The target is a DUF3240 domain-containing protein from Sphingomonadales.

Target sequence: MNRVVLRLSCAAGDADTIAEVLRDHLRAPVHLRREEVLGRDFDDAATGERVAGSLARAAIEVELADGQVASAVEAARTARRRLPFRWRTTAVLDGGRVE

Starting nanobody (VHH), numbered sequentially along the chain: EVQLVESGGGLVQPGGSLRLSCAASGFTFEVYYMSWVRQAPGKGLEWIGRIKLSGRTKYNPSLKSLVTISRDNSKNTLYLQMNSLRAEDTATYYCARAVLYYDDSSGSIRAAIDYWGQGTTVTVSS

Co-folded model of the target and the binder:
């Protein structure tokens, strides 16, 4: 069973609900941090974001089994209200918890 | 097409027990919060409880001792177990799908119902 990290970049206003749904669905720790995303000509940017040239987003990360990715993304979709989110996975080669 | 179909209603004697089922189709059942709501004749809607994706539940405090909500994600089915039924539990019982939103006014995450079933009627009478 392969482990991956799912990374989501979503609207800051959707972050709490997406994180809660992922934590409940996967019963796993969810890491949340705020981001400023630099860019231009974003269809999903708010007016103030277009003027500033940056997007207020959140990065959400969770480790899961590769077979859970589709359902986790669908769970996140149910909690998205404001803007589209981007997601991708990266492989986990090794990991652990040290007491 | 999203469908929620309740079943298992009918006539039951006071003190009896009943299990209602809700068959879900047209969506990925396992990733949604689900709820039960009831409406007694001539009354408003009364929330019974909800169940999270993981199976964790929350109930209306006035009904907590009488009801148990469960789900079987492999069968796309939501259940409501009711015990010690009384005449006041006579109502139409609705299965409902819910999604989360952040409520700015309360500063907390809330759930909103976005689809309802047709309901199944339970009559508690001797």
């Amino acid at each position: 069973m392969n482990r991956v990290v799912l990374r989501l970049s979503c609207a800051a206003g959707d972050a709490d609900t997406i994180a809660e749904v992922l934590r409940d669905h996967l019963r796993a720790p969810v890491h949340l941090r705020r981001e400023e995303v630099l860019g231009r000509d974003f269809d999903d940017a708010a007016t103030g974001e277009r003027v500033a040239g940056s997007l207020a987003r959140a990065a959400i990360e969770v480790e899961l089994a590769d077979g859970q990715v589709a359902s986790a993304v669908e769970a996140a979709r149910t909690a998205r209200r404001r803007l589209p989110f981007r997601w991708r996975t990266t492989a986990v080669l090794d990991g652990g918890r040290v007491e | 097409e999203v469908q929620l179909v309740e079943s298992g209603g009918g006539l039951v004697q006071p003190g009896g027990s009943l299990r209602l089922s809700c068959a879900a189709s047209g969506f990925t059942f396992e990733v949604y919060y689900m709820s039960w709501v009831r409406q007694a004749p001539g009354k408003g809607l009364e929330w019974i409880g909800r169940i999270k994706l993981s199976g964790r539940t929350k109930y209306n405090p006035s009904l907590k001792s009488l009801v148990t909500i469960s789900r079987d994600n492999s069968k796309n089915t939501l259940y409501l177990q009711m015990n010690s039924l009384r005449a006041e539990d006579t109502a139409t019982y609705y299965c409902a799908r819910a999604v989360l939103y952040y409520d700015d006014s309360s500063g907390s995450i809330r759930a909103a119902i976005d689809y309802w079933g047709q309901g199944t009627t339970v009559t508690v009478s001797s």

Every structure and binding effect described here is a computed prediction, not a measurement.

The first mutant combines the binder swaps E30->D in CDR1 and L100->V in CDR3. Provided both are present, the binder's hold on the target is predicted to loosen. Each shortens a side chain by one carbon while keeping its acidic or hydrophobic character. Neither this mutant nor the starting nanobody can be placed reliably on the target, so no contacts explain the drop. The starting sequence remains the baseline, the best design so far, on which each new mutant is built.

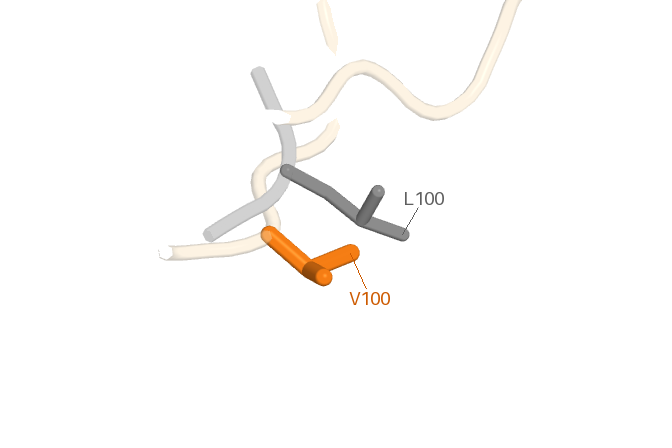
Binder swap L100->V is shown with the old binder laid onto the new pose, the old side chain gray and the new one orange; target residues, blue in close-ups, are too distant to appear. Dashes in these pictures mark polar contacts in a single prediction; some don't hold up in repeat predictions, and the text doesn't count them.

For the L53->H mutant, in CDR2, predicted binding deteriorates. A hydrophobic side chain becomes a more polar ring, but with the binding mode still uncertain, the loss can't be traced to any target residue. The baseline keeps its leucine.

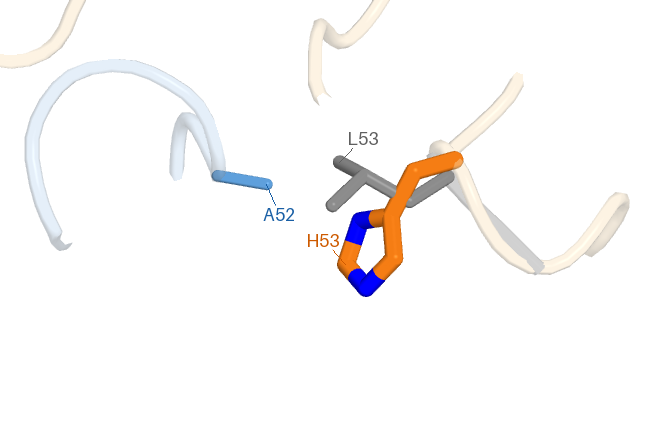
Binder swap L53->H is shown with target A52, the old binder laid onto the new pose.

With S108->R and A112->E applied in CDR3, modelled binding is enhanced. The nanobody now takes up a well-defined position, in which its E112 forms a salt bridge with target R80, something alanine cannot do. Binder R108 finds no consistent partner. The new charge pair is the likelier explanation, although neither swap is tested alone. Both go into the new baseline.

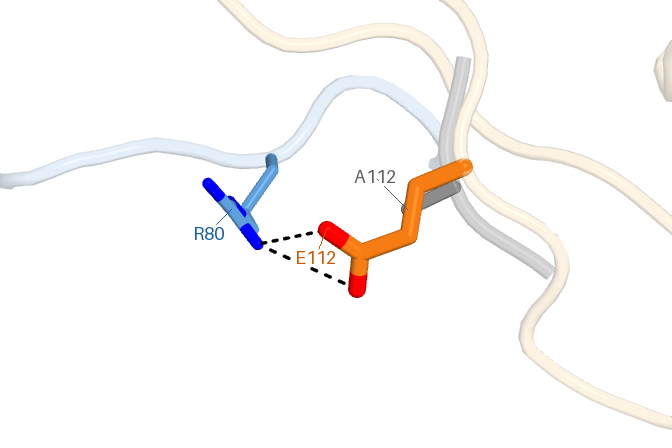
Binder swap A112->E is shown with target R80.

Next come Y33->W in CDR1 and I109->T in CDR3, and the computed verdict is strongly destabilizing for binding. In the baseline, binder Y33 only grazes target E20 and D24, while binder I109 rests against target D16 and E20. The mutant has no dependable placement. Even acidic residues offer methylene groups to pack against, and threonine may cover these less well than isoleucine. Tryptophan could also be too large for its spot. Neither swap is kept.

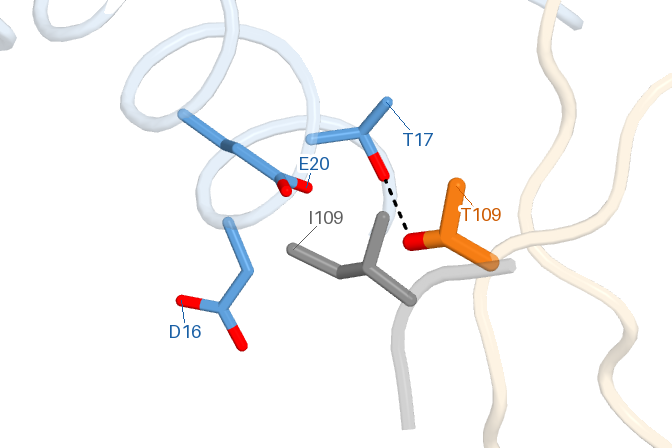
Binder swap I109->T is shown with target D16, T17 and E20.

Provided V31->M in CDR1 and K52->H in CDR2 are present, the binder's grip is expected to loosen sharply. Before the swaps, binder V31 sits against E74 and A75 on a target helix, and binder K52 forms a salt bridge with target E20 while leaning on target D24. Afterwards, the binding mode is unresolved. Methionine may be too long for valine's place, or the rigid histidine ring may fit poorly where lysine could bend. The pair is dropped without showing which is responsible.

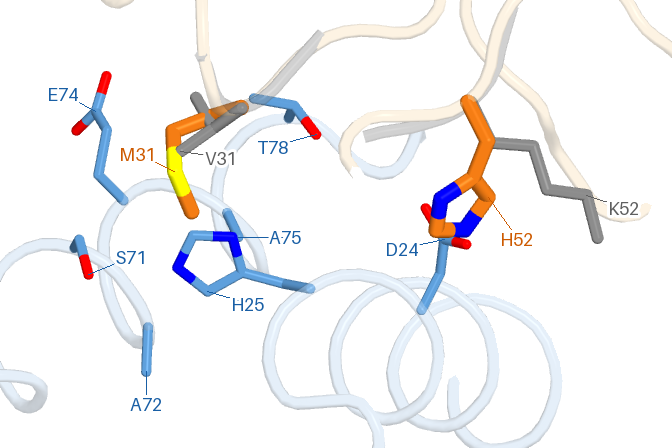
Binder swaps V31->M and K52->H are laid onto the earlier pose, with target D24, H25, S71, A72, E74, A75 and T78.

For the L100->T mutant, predicted binding deteriorates badly. Binder L100 lies against target E20 and V21, and its backbone hydrogen-bonds to the backbone of target R80. With threonine, no convincing complex emerges. Threonine can make the same backbone bond in principle, so the likely problem is a smaller, more polar side chain that fails to reproduce leucine's packing. L100 stays.

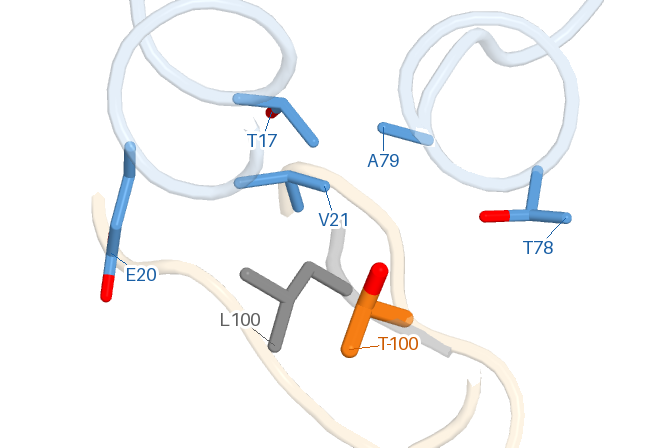
Binder swap L100->T is shown with target T17, E20, V21, T78 and A79.

With L53->F and S54->E applied, modelled binding is greatly reduced. Both original CDR2 residues hydrogen-bond through their backbones to target D24. The serine's hydroxyl also bonds to that aspartate, and the leucine rests on target H25. The mutant loses its defined position. Glutamate would put a negative charge beside the target's carboxylate, and phenylalanine adds bulk next door, so either could upset this cluster. The baseline is unchanged.

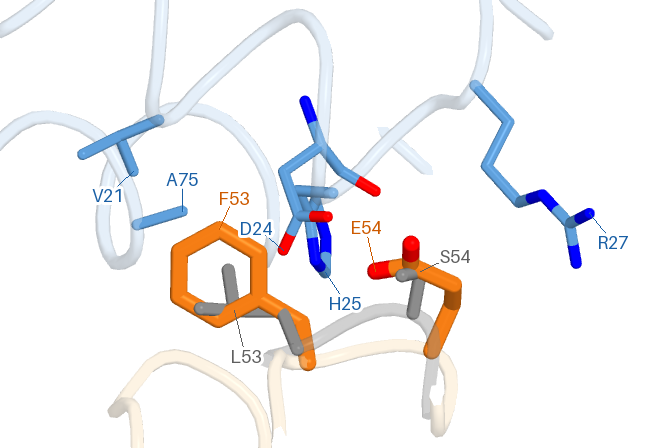
Binder swaps L53->F and S54->E are laid onto the earlier pose, with target V21, D24, H25, R27 and A75.

Pair Y33->M with D104->E in CDR3, and the predicted verdict is a heavily destabilized complex. Binder Y33 has only glancing contact with target E20 and D24, whereas binder D104 forms a salt bridge with target R82. The mutant can't be positioned with confidence. Glutamate retains the charge, but its extra reach may spoil the geometry, or the tyrosine may matter more than its light contact suggests. Both swaps are discarded.

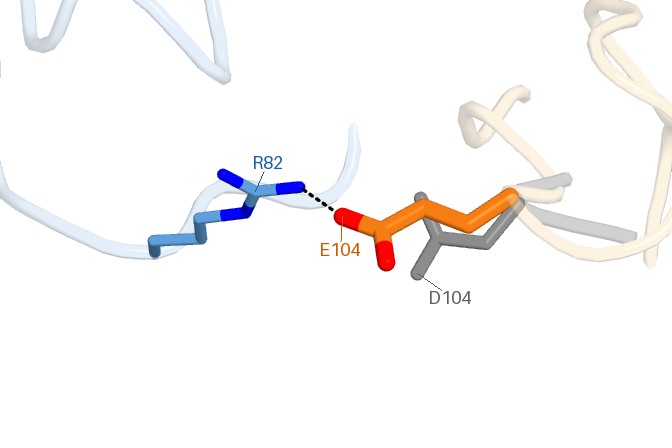
Binder swap D104->E is shown with target R82.

Provided Y32->F in CDR1 and L100->I are present, the hold on the target is predicted to weaken greatly. Binder Y32 hydrogen-bonds to target R77 and lies against target T78, and phenylalanine lacks the hydroxyl for that bond. Isoleucine branches closer to the backbone than leucine, which could alter the fit against target E20 and V21. Both swaps look conservative, yet together they leave no clear binding mode, and neither is adopted.

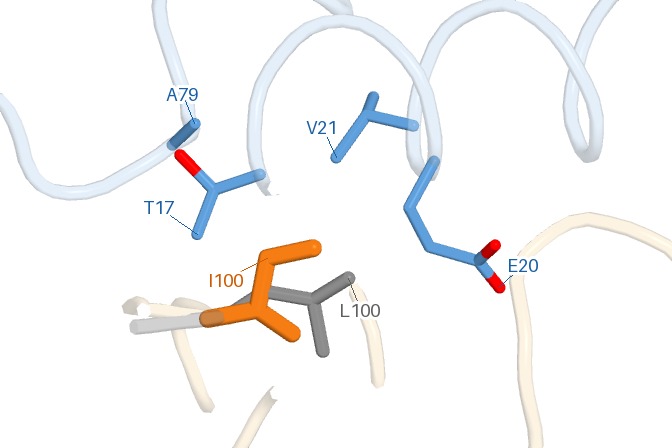
Binder swap L100->I is shown with target T17, E20, V21 and A79.

For the mutant with T28->H in CDR1 and L100->R, computed binding falls steeply. Binder T28 touches target E74 in the baseline, and the mutant's placement is too uncertain to assign contacts. Arginine at binder position 100 might seem a good partner for target E20, but it also puts a long, charged group where leucine meets the hydrophobic target V21. That mismatch is a plausible cause, though the histidine may contribute. The baseline stands.

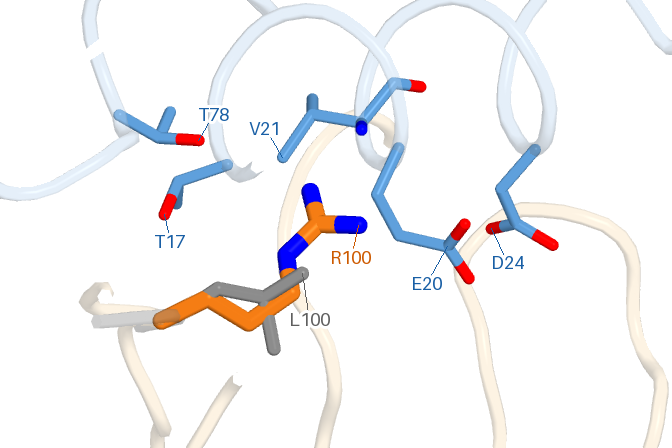
Binder swap L100->R is laid onto the earlier pose, with target T17, E20, V21, D24 and T78.

With L53->Y applied alone, binding is expected to be reduced. Leucine's contact with target H25 and its backbone bond to target D24 give way to an ill-defined complex. Taken with the histidine and phenylalanine mutants, this suggests that a flat, rigid ring suits the site less well than leucine's branched shape. Leucine is retained.

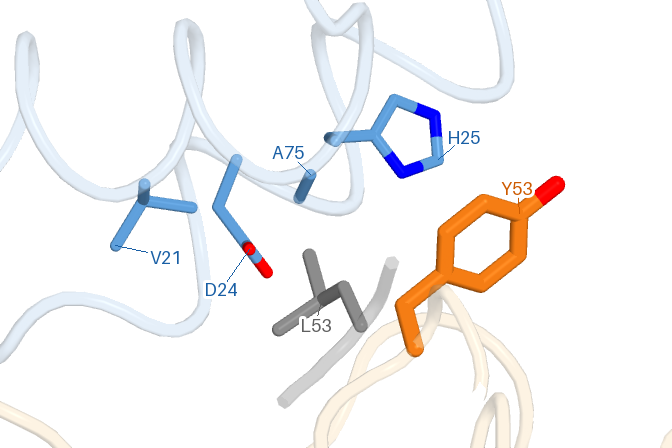
Binder swap L53->Y is shown with target V21, D24, H25 and A75.

For T28->N together with S54->G, the computed verdict is roughly neutral for binding. Binder N28 still touches target E74 and adds a hydrogen bond to it. Binder G54 gives up serine's bonds to target D24, and its backbone bonds to target R27 instead. The contacts around target D24 also rearrange: it gains a hydrogen bond from binder Y33 and a salt bridge from binder K52, while binder L53 trades its backbone bond for packing. Gains and losses appear to cancel, and the baseline keeps T28 and S54.

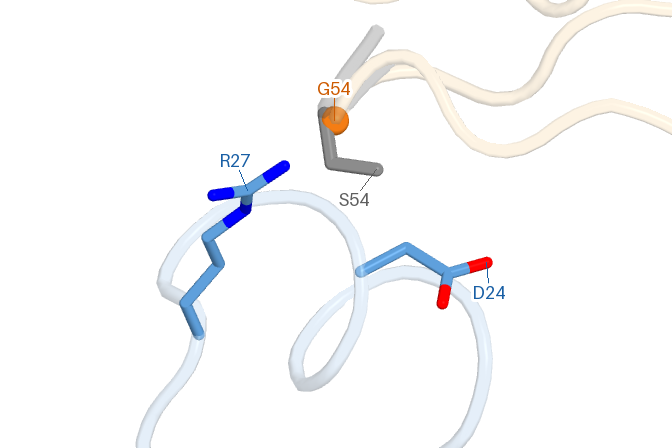
Binder swap S54->G is shown with target D24 and R27.

Provided Y32->V is present, the modelled grip loosens drastically. Valine has neither the hydroxyl that bonds to target R77 nor the ring that covers target T78, and the nanobody no longer settles in a clear position. This single swap points to the tyrosine itself as important, although it doesn't separate the ring's role from the hydroxyl's. Y32 stays.

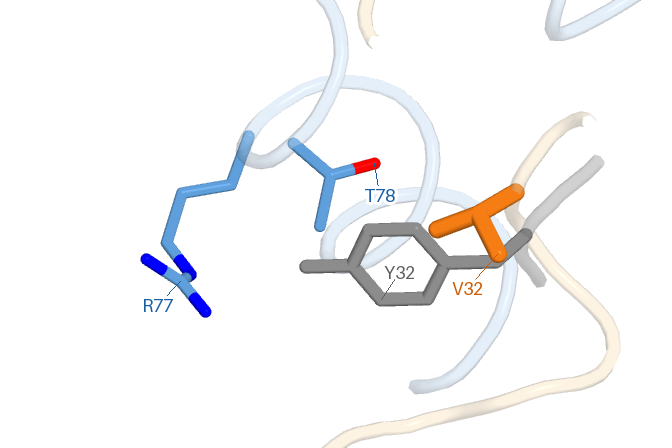
Binder swap Y32->V is shown with target R77 and T78.

For the K52->G mutant, predicted binding improves greatly. Glycine gives up the salt bridge to target E20 and only brushes target D24, and binder T28 loses contact with target E74. In return, binder Y33 now hydrogen-bonds to and presses against target D24, and binder L53 packs against it too. Removing the lysine probably makes room for these neighbours to close in on the target helix, room that histidine would not provide. A salt bridge can evidently be worth less than a better fit around it. G52 joins the baseline.

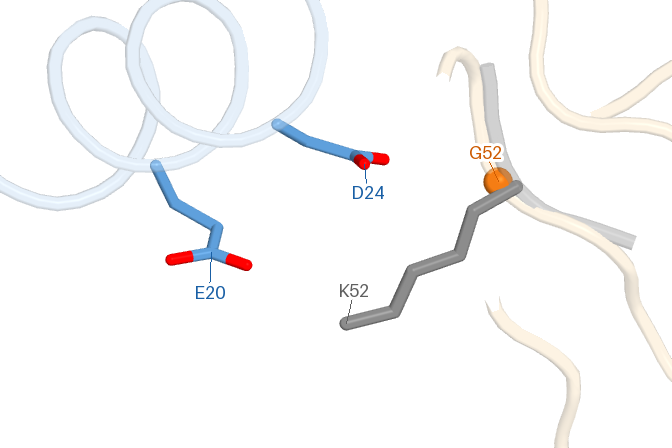
Binder swap K52->G is shown with target E20 and D24.

With Y33->P and L53->R applied, computed binding is severely reduced. Both original residues now pack against and hydrogen-bond to target D24, and the leucine also contacts target H25. The mutant has no trustworthy placement. Proline removes the aromatic ring and hydroxyl and constrains the backbone, while arginine replaces a compact hydrophobic group with a long, charged one. Either could account for the loss, and neither is carried forward.

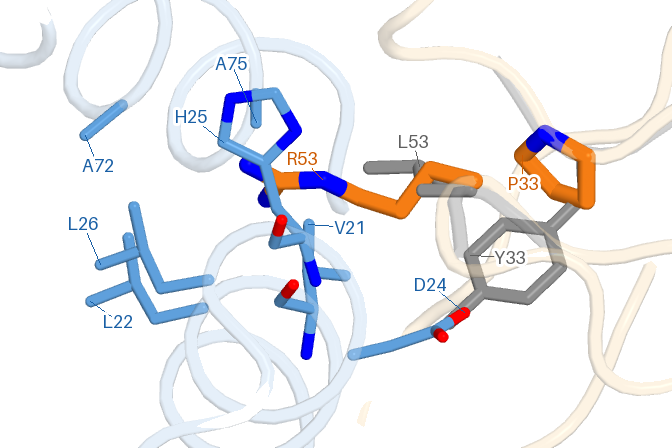
Binder swaps Y33->P and L53->R are laid onto the earlier pose, with target residues including V21, D24, H25 and A75.

On L100->F, the predicted verdict is strongly destabilizing for binding. In this baseline the leucine contacts target V21 and keeps its backbone bond to target R80, whereas phenylalanine leaves the complex poorly defined. Hydrophobicity alone is apparently not enough. Since mutants with smaller, differently branched and charged residues here also fare worse, leucine's particular shape probably matters. It stays in place.

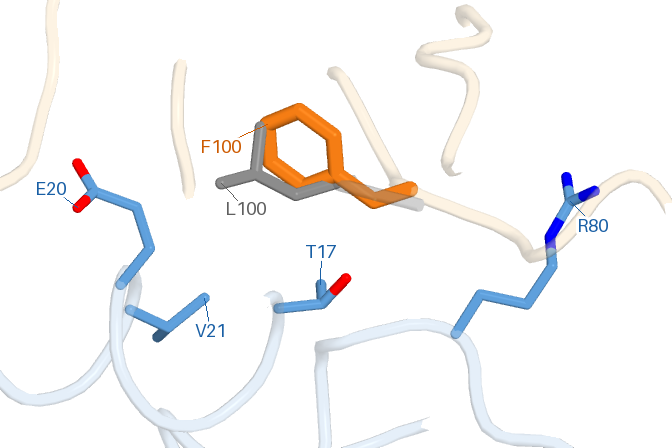
Binder swap L100->F is laid onto the earlier pose, with target T17, E20, V21 and R80.

Provided A98->D and G107->S are present in CDR3, the binder's hold is predicted to tighten. Neither position makes a lasting contact with the target, before or after. Elsewhere in the loop, binder V99 gains packing against target R80, binder Y102 against target D16, and binder I109 against target T17, while binder L100 loses its contact with target V21. The swaps may act indirectly by shifting the loop's preferred shape, though their separate contributions are unknown. Both are kept.

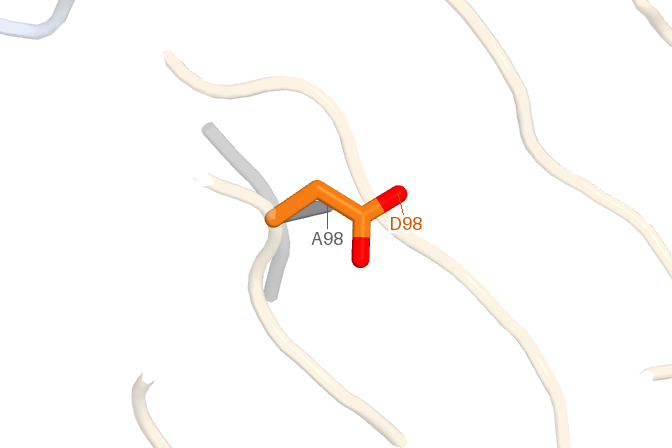
Binder swap A98->D is shown, with no target residue near enough to be drawn.

The best design overall carries K52->G, A98->D, G107->S, S108->R and A112->E. It is predicted to bind far better than the starting nanobody, with a confidently modelled interface.

Final sequence: EVQLVESGGGLVQPGGSLRLSCAASGFTFEVYYMSWVRQAPGKGLEWIGRIGLSGRTKYNPSLKSLVTISRDNSKNTLYLQMNSLRAEDTATYYCARDVLYYDDSSSRIRAEIDYWGQGTTVTVSS

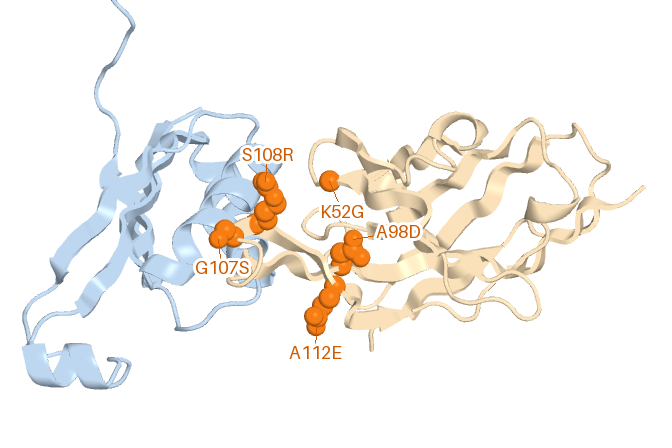
The whole final complex is shown with the target pale blue, the binder pale orange and the side chains that differ from the start as orange spheres.

Against this target, the predictions favor a close fit around its helical D24 and H25. On the binder, that means tyrosine at 33 for packing and hydrogen bonding, leucine at 53, a small residue such as serine at 54, and glycine at 52, apparently to leave room. The target's helical stretch from E74 to T78 is best met by the binder's compact V31 and by Y32, which also hydrogen-bonds to target R77.

In CDR3, the predictions favor acidic side chains facing the target's loop arginines, with binder E112 opposite R80 and binder D104 opposite R82. Binder V99 and Y101 pack against target R80 on either side of binder L100, which bonds to its backbone. Binder Y102 and I109 supply aromatic and aliphatic surface around target D16, T17 and E20. The binder pair D98 and S107 is worth keeping despite making no steady contact.

The clearest things to avoid on the binder are replacing L100, putting rings at 53 and trading Y32 for a small residue. Replacing V31, Y33, D104 or I109, or putting glutamate at 54, also accompanies large predicted losses in binding, though that evidence comes only from paired swaps.